# Substitutions in a minibinder for a polyamine-binding protein

How does a small helical protein hold on to a surface where charged side chains lie among hydrophobic ones? Burying nonpolar surface pays, but burying a charge without a partner is costly. That is the problem posed by this site on the spermidine/putrescine-binding periplasmic protein from Burkholderiales. Every structure and change in binding described here comes from computation, and none has been measured.

The target: MQEKNLTRRGFIKTASGLALAPALGWVPGMAHAAEKELVVGTWGGDYQNLLQQIINPIVEKKGVKVVYDTGNAVGRVTKLRAEKNSRRGSMDVALLGEVDMYDAERSGTLEPIDVKKLPNLAHAIAALKTPYSIPHIFSAMTLVYNTEKFPTPPDSLEVLLDPKWKGQVGFSDILYLYNAVFVGLGAGGDTKTFDGGKRFLAKLKPNAPRIYPSNEAVASAFKSGEIAIACMWKARALQWKDSGLPLGFVIPKEGSVPVSFEAGVAKNSRNKDAAWEYLNAMLDPQGQIGFAEKMGYAPTVTNATLPENLKRVGFTDAEVKLLHAYDLKGLTEGKADMLEFWNKEFKAG

The starting binder, 84 residues long: DDDDDDFEDEREFVREIVDFLELFLDFRVDGKDPSKEIRKEYRKYSKKLEKIIKRGDDFDDDELEKIIKIVEKLLEILDIVDEP

Modelled complex:
Amino acid sequence: MQEKNLTRRGFIKTASGLALAPALGWVPGMAHAAEKELVVGTWGGDYQNLLQQIINPIVEKKGVKVVYDTGNAVGRVTKLRAEKNSRRGSMDVALLGEVDMYDAERSGTLEPIDVKKLPNLAHAIAALKTPYSIPHIFSAMTLVYNTEKFPTPPDSLEVLLDPKWKGQVGFSDILYLYNAVFVGLGAGGDTKTFDGGKRFLAKLKPNAPRIYPSNEAVASAFKSGEIAIACMWKARALQWKDSGLPLGFVIPKEGSVPVSFEAGVAKNSRNKDAAWEYLNAMLDPQGQIGFAEKMGYAPTVTNATLPENLKRVGFTDAEVKLLHAYDLKGLTEGKADMLEFWNKEFKAG
Amino acid sequence: DDDDDDFEDEREFVREIVDFLELFLDFRVDGKDPSKEIRKEYRKYSKKLEKIIKRGDDFDDDELEKIIKIVEKLLEILDIVDEP
């Protein structure tokens, strides 16, 4: 085994000026104070706002002050991997989707989940648990359709290939990975490779699909009537329906794939006790109902009983049986090749 | 728990990230003149990153910090919307 020699005093580089205070260097004897200040790497927007409103109060009662490092998931994984061998990284907790979280895990950057520090993990949905992360919120890909154009819900991915809808099938670019796996089920695909997705998308291309740069652009396309149907996760469809768009959503008979957003602890965190308090707070059942209400994501803990007005956010037992588990290794290894196909063969060609 | 060749792994993972971001650049340039400006700005920073990768043996903490900042800048230039 070859020992690395990149050891230096850890550095904190985030948007937080407090995290950059180590320009004065590490101070012996401050380990206890450093355990109370926690850097959480996250997306911005509504997600960060809800973390601040819902999770911060819970951990503040435990003496934990949270500083958010807001950025893109690719940048977050880059930081974890670049700082792997540093004494101290720039974040303690990393919030990532399941594929990126797996990428972080296989790079050796995550602390194994300390179950004894996470009493709320006992209630987590078993299928969503991993040894290296906790599930915070989840949703699933659906067929989202304009109810004024579909008097009855579509029942199959084959609807996307129907010439009736030529020029009216929408996709969000940022979901290329989930789009490919989801539609691939309509071509006999699995959740290990993108082969089914490539086959289905090749058949779909003559139907003149419309590819939008963002989820919000898909919403605008529904609002204008430019598209009749799209692939989108249920949580976004719920948000748009609640804002007044005439939308329905369904899991087709071929099934679907989940999307899980997760939390992991950096292996080189010096604030692990505070990190575990944060992860446990993310599993708080009342807190997860708050995310369900505001963002339309299903709770990942079974003791989060959704009130009647939020029951549609959850998934029935029948719907859960239609969700295919991922082979995260295969998807992670293939994602660059799939992005190339998406851009150069599906979108452009 | 065998972590081998950390410095070589760091160079390889940075190359992997650059290659992956190049695919997003292609994604952003299938349109109008703004794509030319985006491509020019992207290359300004990606060239800086390539120089760091080619310079030497080991990345020290200052070089790793610079790599992170450049990758974050490349992501900003690409304007990739990323959220739950």

The binder touches the target through helix 1, helix 3 and its C-terminal tail. Each variant is compared with the incumbent, the best design so far.

## E16Q

What verdict would you give E16Q? Neutral: predicted binding is flat. In helix 1, neither Glu16 nor its uncharged counterpart Gln makes a steady contact with the target. The pose shifts, but the starting design remains the incumbent.

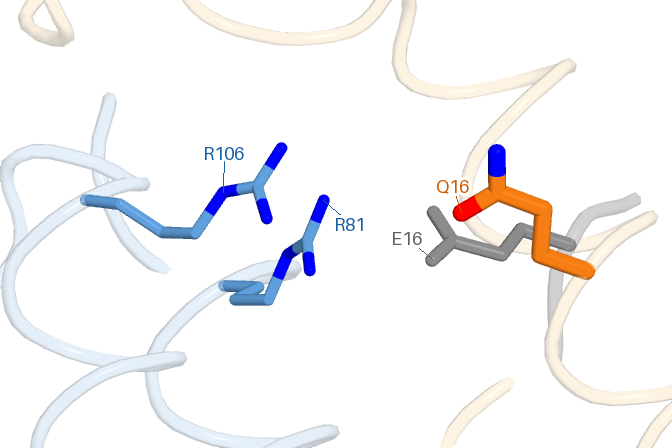
E16Q near target Arg81 and Arg106, with the old side chain gray, the new one orange and target residues blue. Throughout, dashed lines are the polar contacts of just the one model drawn; only those that persist from model to model count as bonds in the text.

## V71F

What would you expect V71F to do to binding? Probably strengthen it, the prediction says. Val71, in helix 3, packs against target Thr78, while Phe reaches Ala82 as well, plausibly covering more nonpolar surface.

The pose shifts too. Binder Glu10 gains a hydrogen bond to target Asn85, and binder Phe13 trades Thr78 for Lys84 and Ser107. Binder Leu64 and Ile68 lose target Ala82 and Lys79, respectively. The benefit may therefore extend beyond the ring itself. This variant becomes the incumbent.

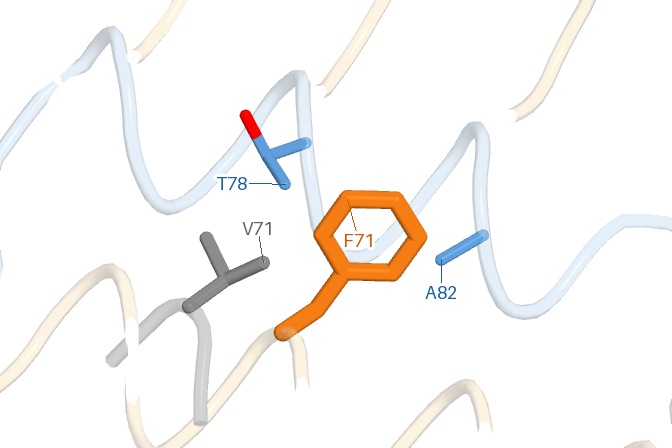
V71F with target Thr78 and Ala82.

## V81L

What does V81L do to affinity? It sharply reduces the predicted affinity. Val81, in the binder's tail, only grazes target Ile174, yet with Leu the binder has no reliably placed pose. So faint a contact does not explain the loss. Val stays.

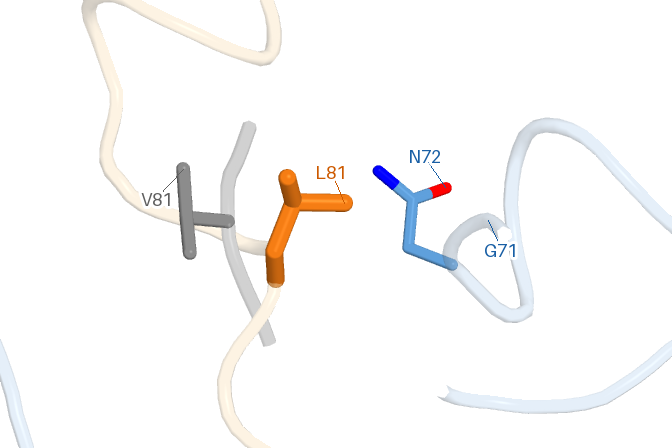
V81L with target Gly71 and Asn72.

## D61L

Does D61L make this a weaker binder? Yes, far weaker in the model. Asp61, in helix 3, brushes target Arg87, whereas Leu packs against Ala82 with the binder in a different pose. Exchanging a charge for a greasy side chain may encourage a poorer arrangement, so a new contact need not be a gain. Asp is retained.

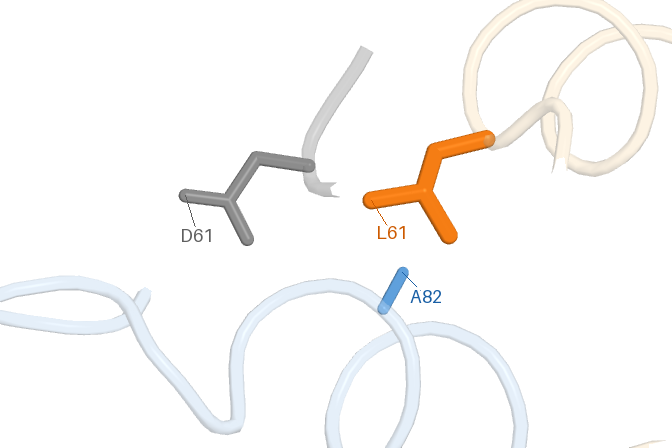
D61L with target Ala82, the old binder overlaid on the new pose.

## D6W

If you tried D6W, what would you anticipate? Essentially no change is predicted. Asp6, in the N-terminal loop, has no lasting contact, and Trp merely skims target Arg106. Binder Leu64 swaps target Ser86 for Asn85. The large ring apparently finds little to bury against, and the incumbent stands.

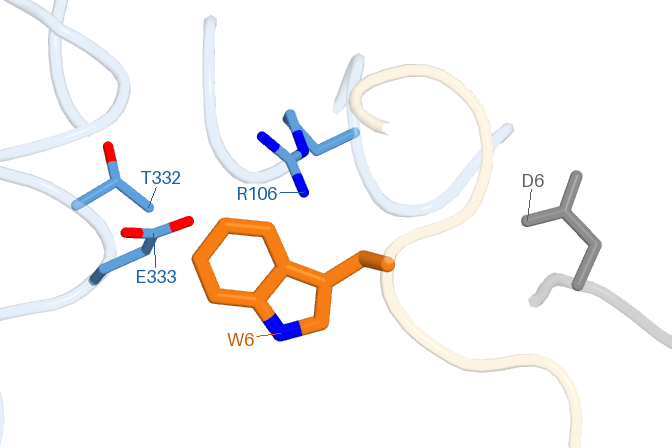
D6W with target Arg106, Thr332 and Glu333, the old binder overlaid on the new pose.

## F13W

Would dropping F13W mean missing a better binder? No, it is predicted to bind about the same. Phe13, in helix 1, lies against target Arg81, Lys84 and Ser107. Trp keeps Arg81 and exchanges the others for Ala82. Elsewhere, binder Phe20 gains target Val74 and binder Leu64 loses Ser86. The larger ring seems only to redistribute packing, and it is not adopted.

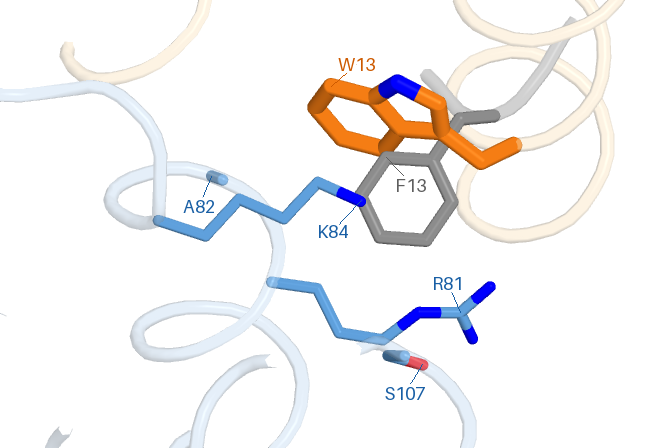
F13W with target Arg81, Ala82, Lys84 and Ser107.

## F13E

How would you judge F13E? Favourably: computed binding goes up. Glu gives up the ring's packing against target Lys84 and Ser107, but still rests on Arg81 and forms salt bridges with both Arg81 and Lys84. Two positive neighbours appear better served by a carboxylate than by either aromatic ring. The incumbent now carries V71F and F13E.

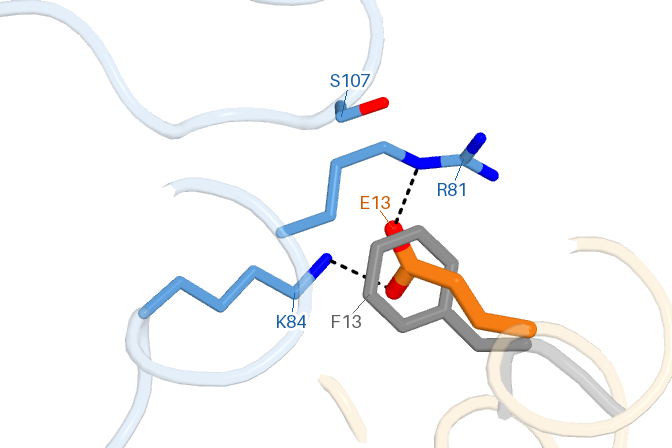
F13E with target Arg81, Lys84 and Ser107.

## F27Y

What should F27Y do to the strength of binding? Probably nothing, by the prediction. Phe27, in helix 1, packs against target Asp173, Tyr176 and Leu339, and its backbone hydrogen-bonds to Lys347. With Tyr the pose shifts and only the backbone bond survives. The contacts do not explain why the lost packing costs so little. Phe stays.

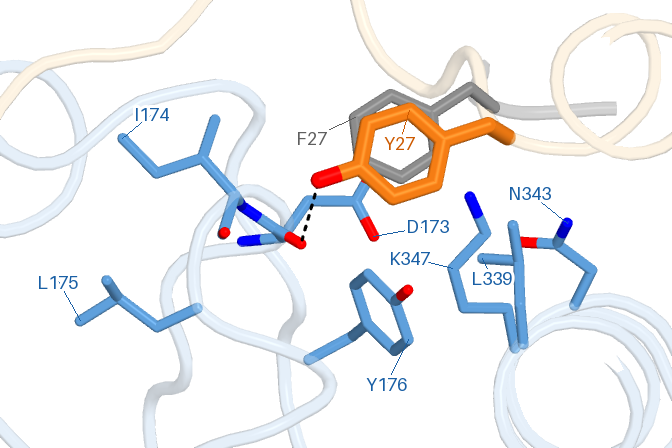
F27Y with target Asp173, Ile174, Leu175, Tyr176, Leu339, Asn343 and Lys347.

## V81Y

Where does V81Y take affinity? It leaves predicted affinity about where it was. Val barely reaches target Ile174, while Tyr packs against it and Ser214. Meanwhile binder Val29 loses target Pro213, and binder Glu83 loses both a hydrogen bond to target Asn215 and an unfavourable approach to Asp46. These changes may cancel, and Val is kept. Since Tyr is tolerated, bulk alone cannot explain the result with Leu.

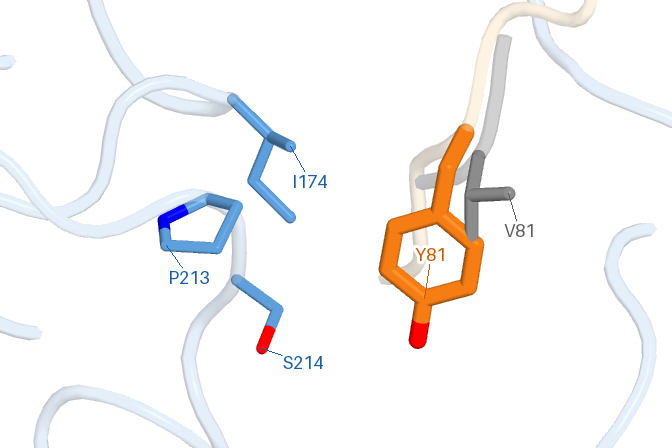
V81Y with target Ile174, Pro213 and Ser214.

## D30S

Is binding weaker with D30S? No, modelled binding is unchanged. Asp30, in the loop after helix 1, has no steady partner, while Ser hydrogen-bonds to the backbone of target Ile211. Such a bond may do little more than replace one to water. The incumbent holds.

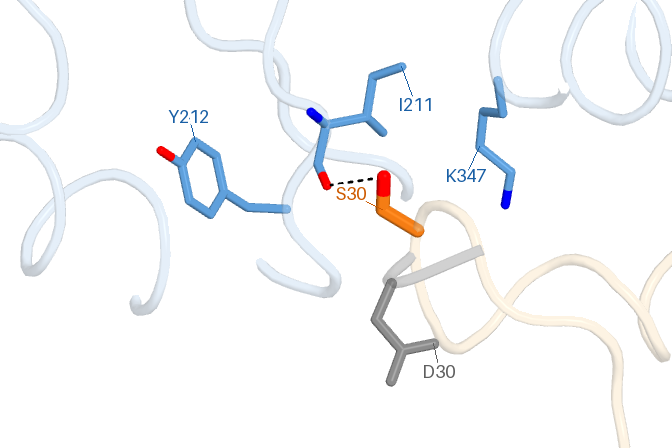
D30S with target Ile211, Tyr212 and Lys347.

## I68K

What outcome would you anticipate for I68K? A large predicted decline. Ile68, in helix 3, packs against target Ala82 and Glu83. Lys might seem a good partner for that Glu, but it makes no stable contact, and the pose shifts.

The binder's own Glu83 loses its hydrogen bond to target Asn215. Two like-charge approaches also disappear, binder Glu72 to target Glu83 and binder Glu83 to target Asp46, without rescuing the variant. Hydrophobic packing at 68 probably helps seat the helix, and Ile stays.

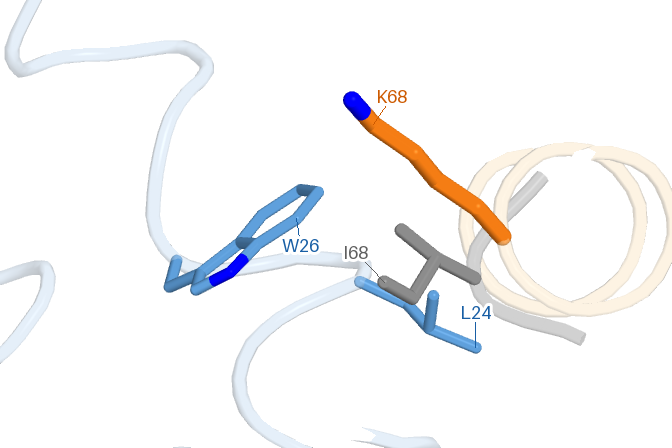
I68K with target Leu24 and Trp26, the old binder overlaid on the new pose.

## K69Q

Would leaving out K69Q cost us a better binder? No, computed binding is much the same. Although next to Ile68 in helix 3, position 69 makes no steady target contact as Lys or Gln, so its charge seems unimportant. Binder Val29 loses target Pro213, and the incumbent remains.

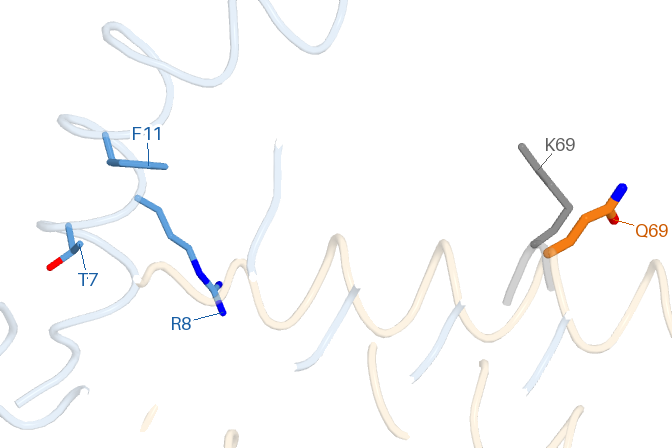
K69Q with target Thr7, Arg8 and Phe11.

## F27W

What is your verdict on F27W? Neutral, with predicted binding level. Trp keeps the backbone bond to target Lys347 and the packing against Asp173, and trades Tyr176 and Leu339 for Ile174. It also hydrogen-bonds to the side chain and backbone of Asp173, something Phe cannot do. All three aromatics fare alike, suggesting that no particular ring contact is decisive. Phe is retained.

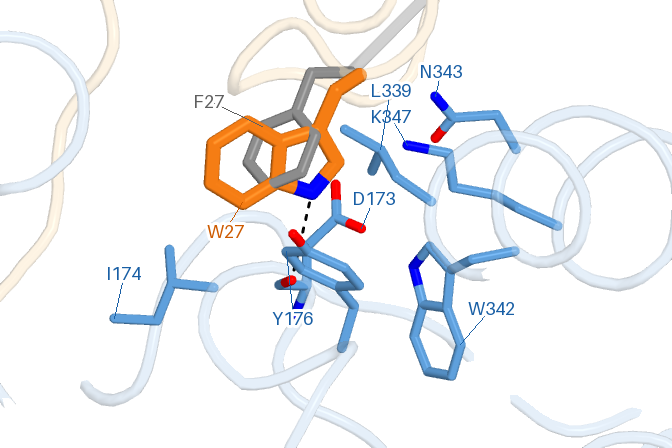
F27W with target Asp173, Ile174, Tyr176, Leu339, Trp342, Asn343 and Lys347.

## E10L

What do you expect from E10L? Probably no effect, according to the model. Glu10, in helix 1, hydrogen-bonds to target Asn85, which nonpolar Leu scarcely touches. Binder Glu83 gains packing against target Arg236, binder Val29 loses Pro213, and binder Glu72 no longer sits close to target Glu83. The hydrogen bond appears dispensable, but Leu offers no advantage and Glu stays.

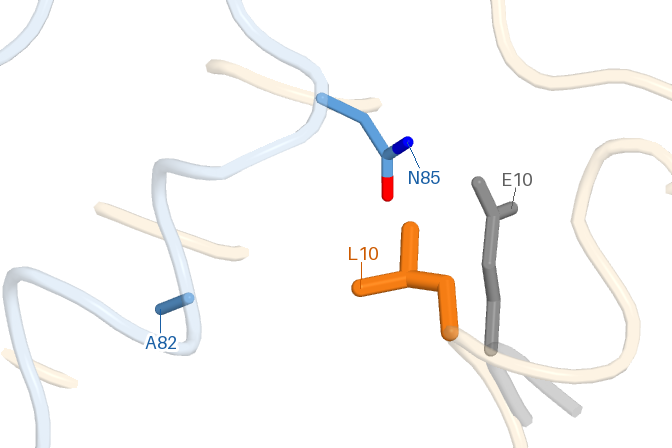
E10L with target Ala82 and Asn85.

## What the target wants

The best design combines V71F and F13E. It has a confidently modelled interface and is predicted to bind far better than the start.

Its sequence: DDDDDDFEDEREEVREIVDFLELFLDFRVDGKDPSKEIRKEYRKYSKKLEKIIKRGDDFDDDELEKIIKIFEKLLEILDIVDEP

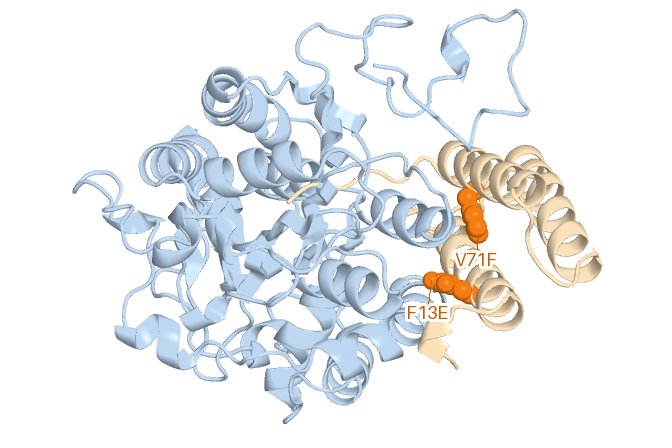
The final complex, with the target pale blue, the binder pale orange and the side chains that differ from the start as orange spheres.

The predictions favor an acid at binder position 13, facing target Arg81 and Lys84, which binder Glu16 joins by pairing with Arg81. Along helix 3 they favor hydrophobic packing, with Phe71 against target Thr78 and Ala82, and Ile68 against Ala82 and Glu83. Position 27 accepts any of the three aromatics tried.

Other positions appear to carry the interface but are never varied. Binder Phe20, Leu23 and Phe24 gather around target Leu339, while binder Ile17 and Leu75 cover Thr78. In the tail, Asp82 hydrogen-bonds to target Trp43, Glu83 pairs with target Arg236, and Pro84 nestles against target Trp43, Tyr47 and Phe261.

The predictions argue against Lys at 68 and Leu at 61 or 81, and show no clear gain from the substitutions tried at peripheral positions 6, 10, 30 and 69.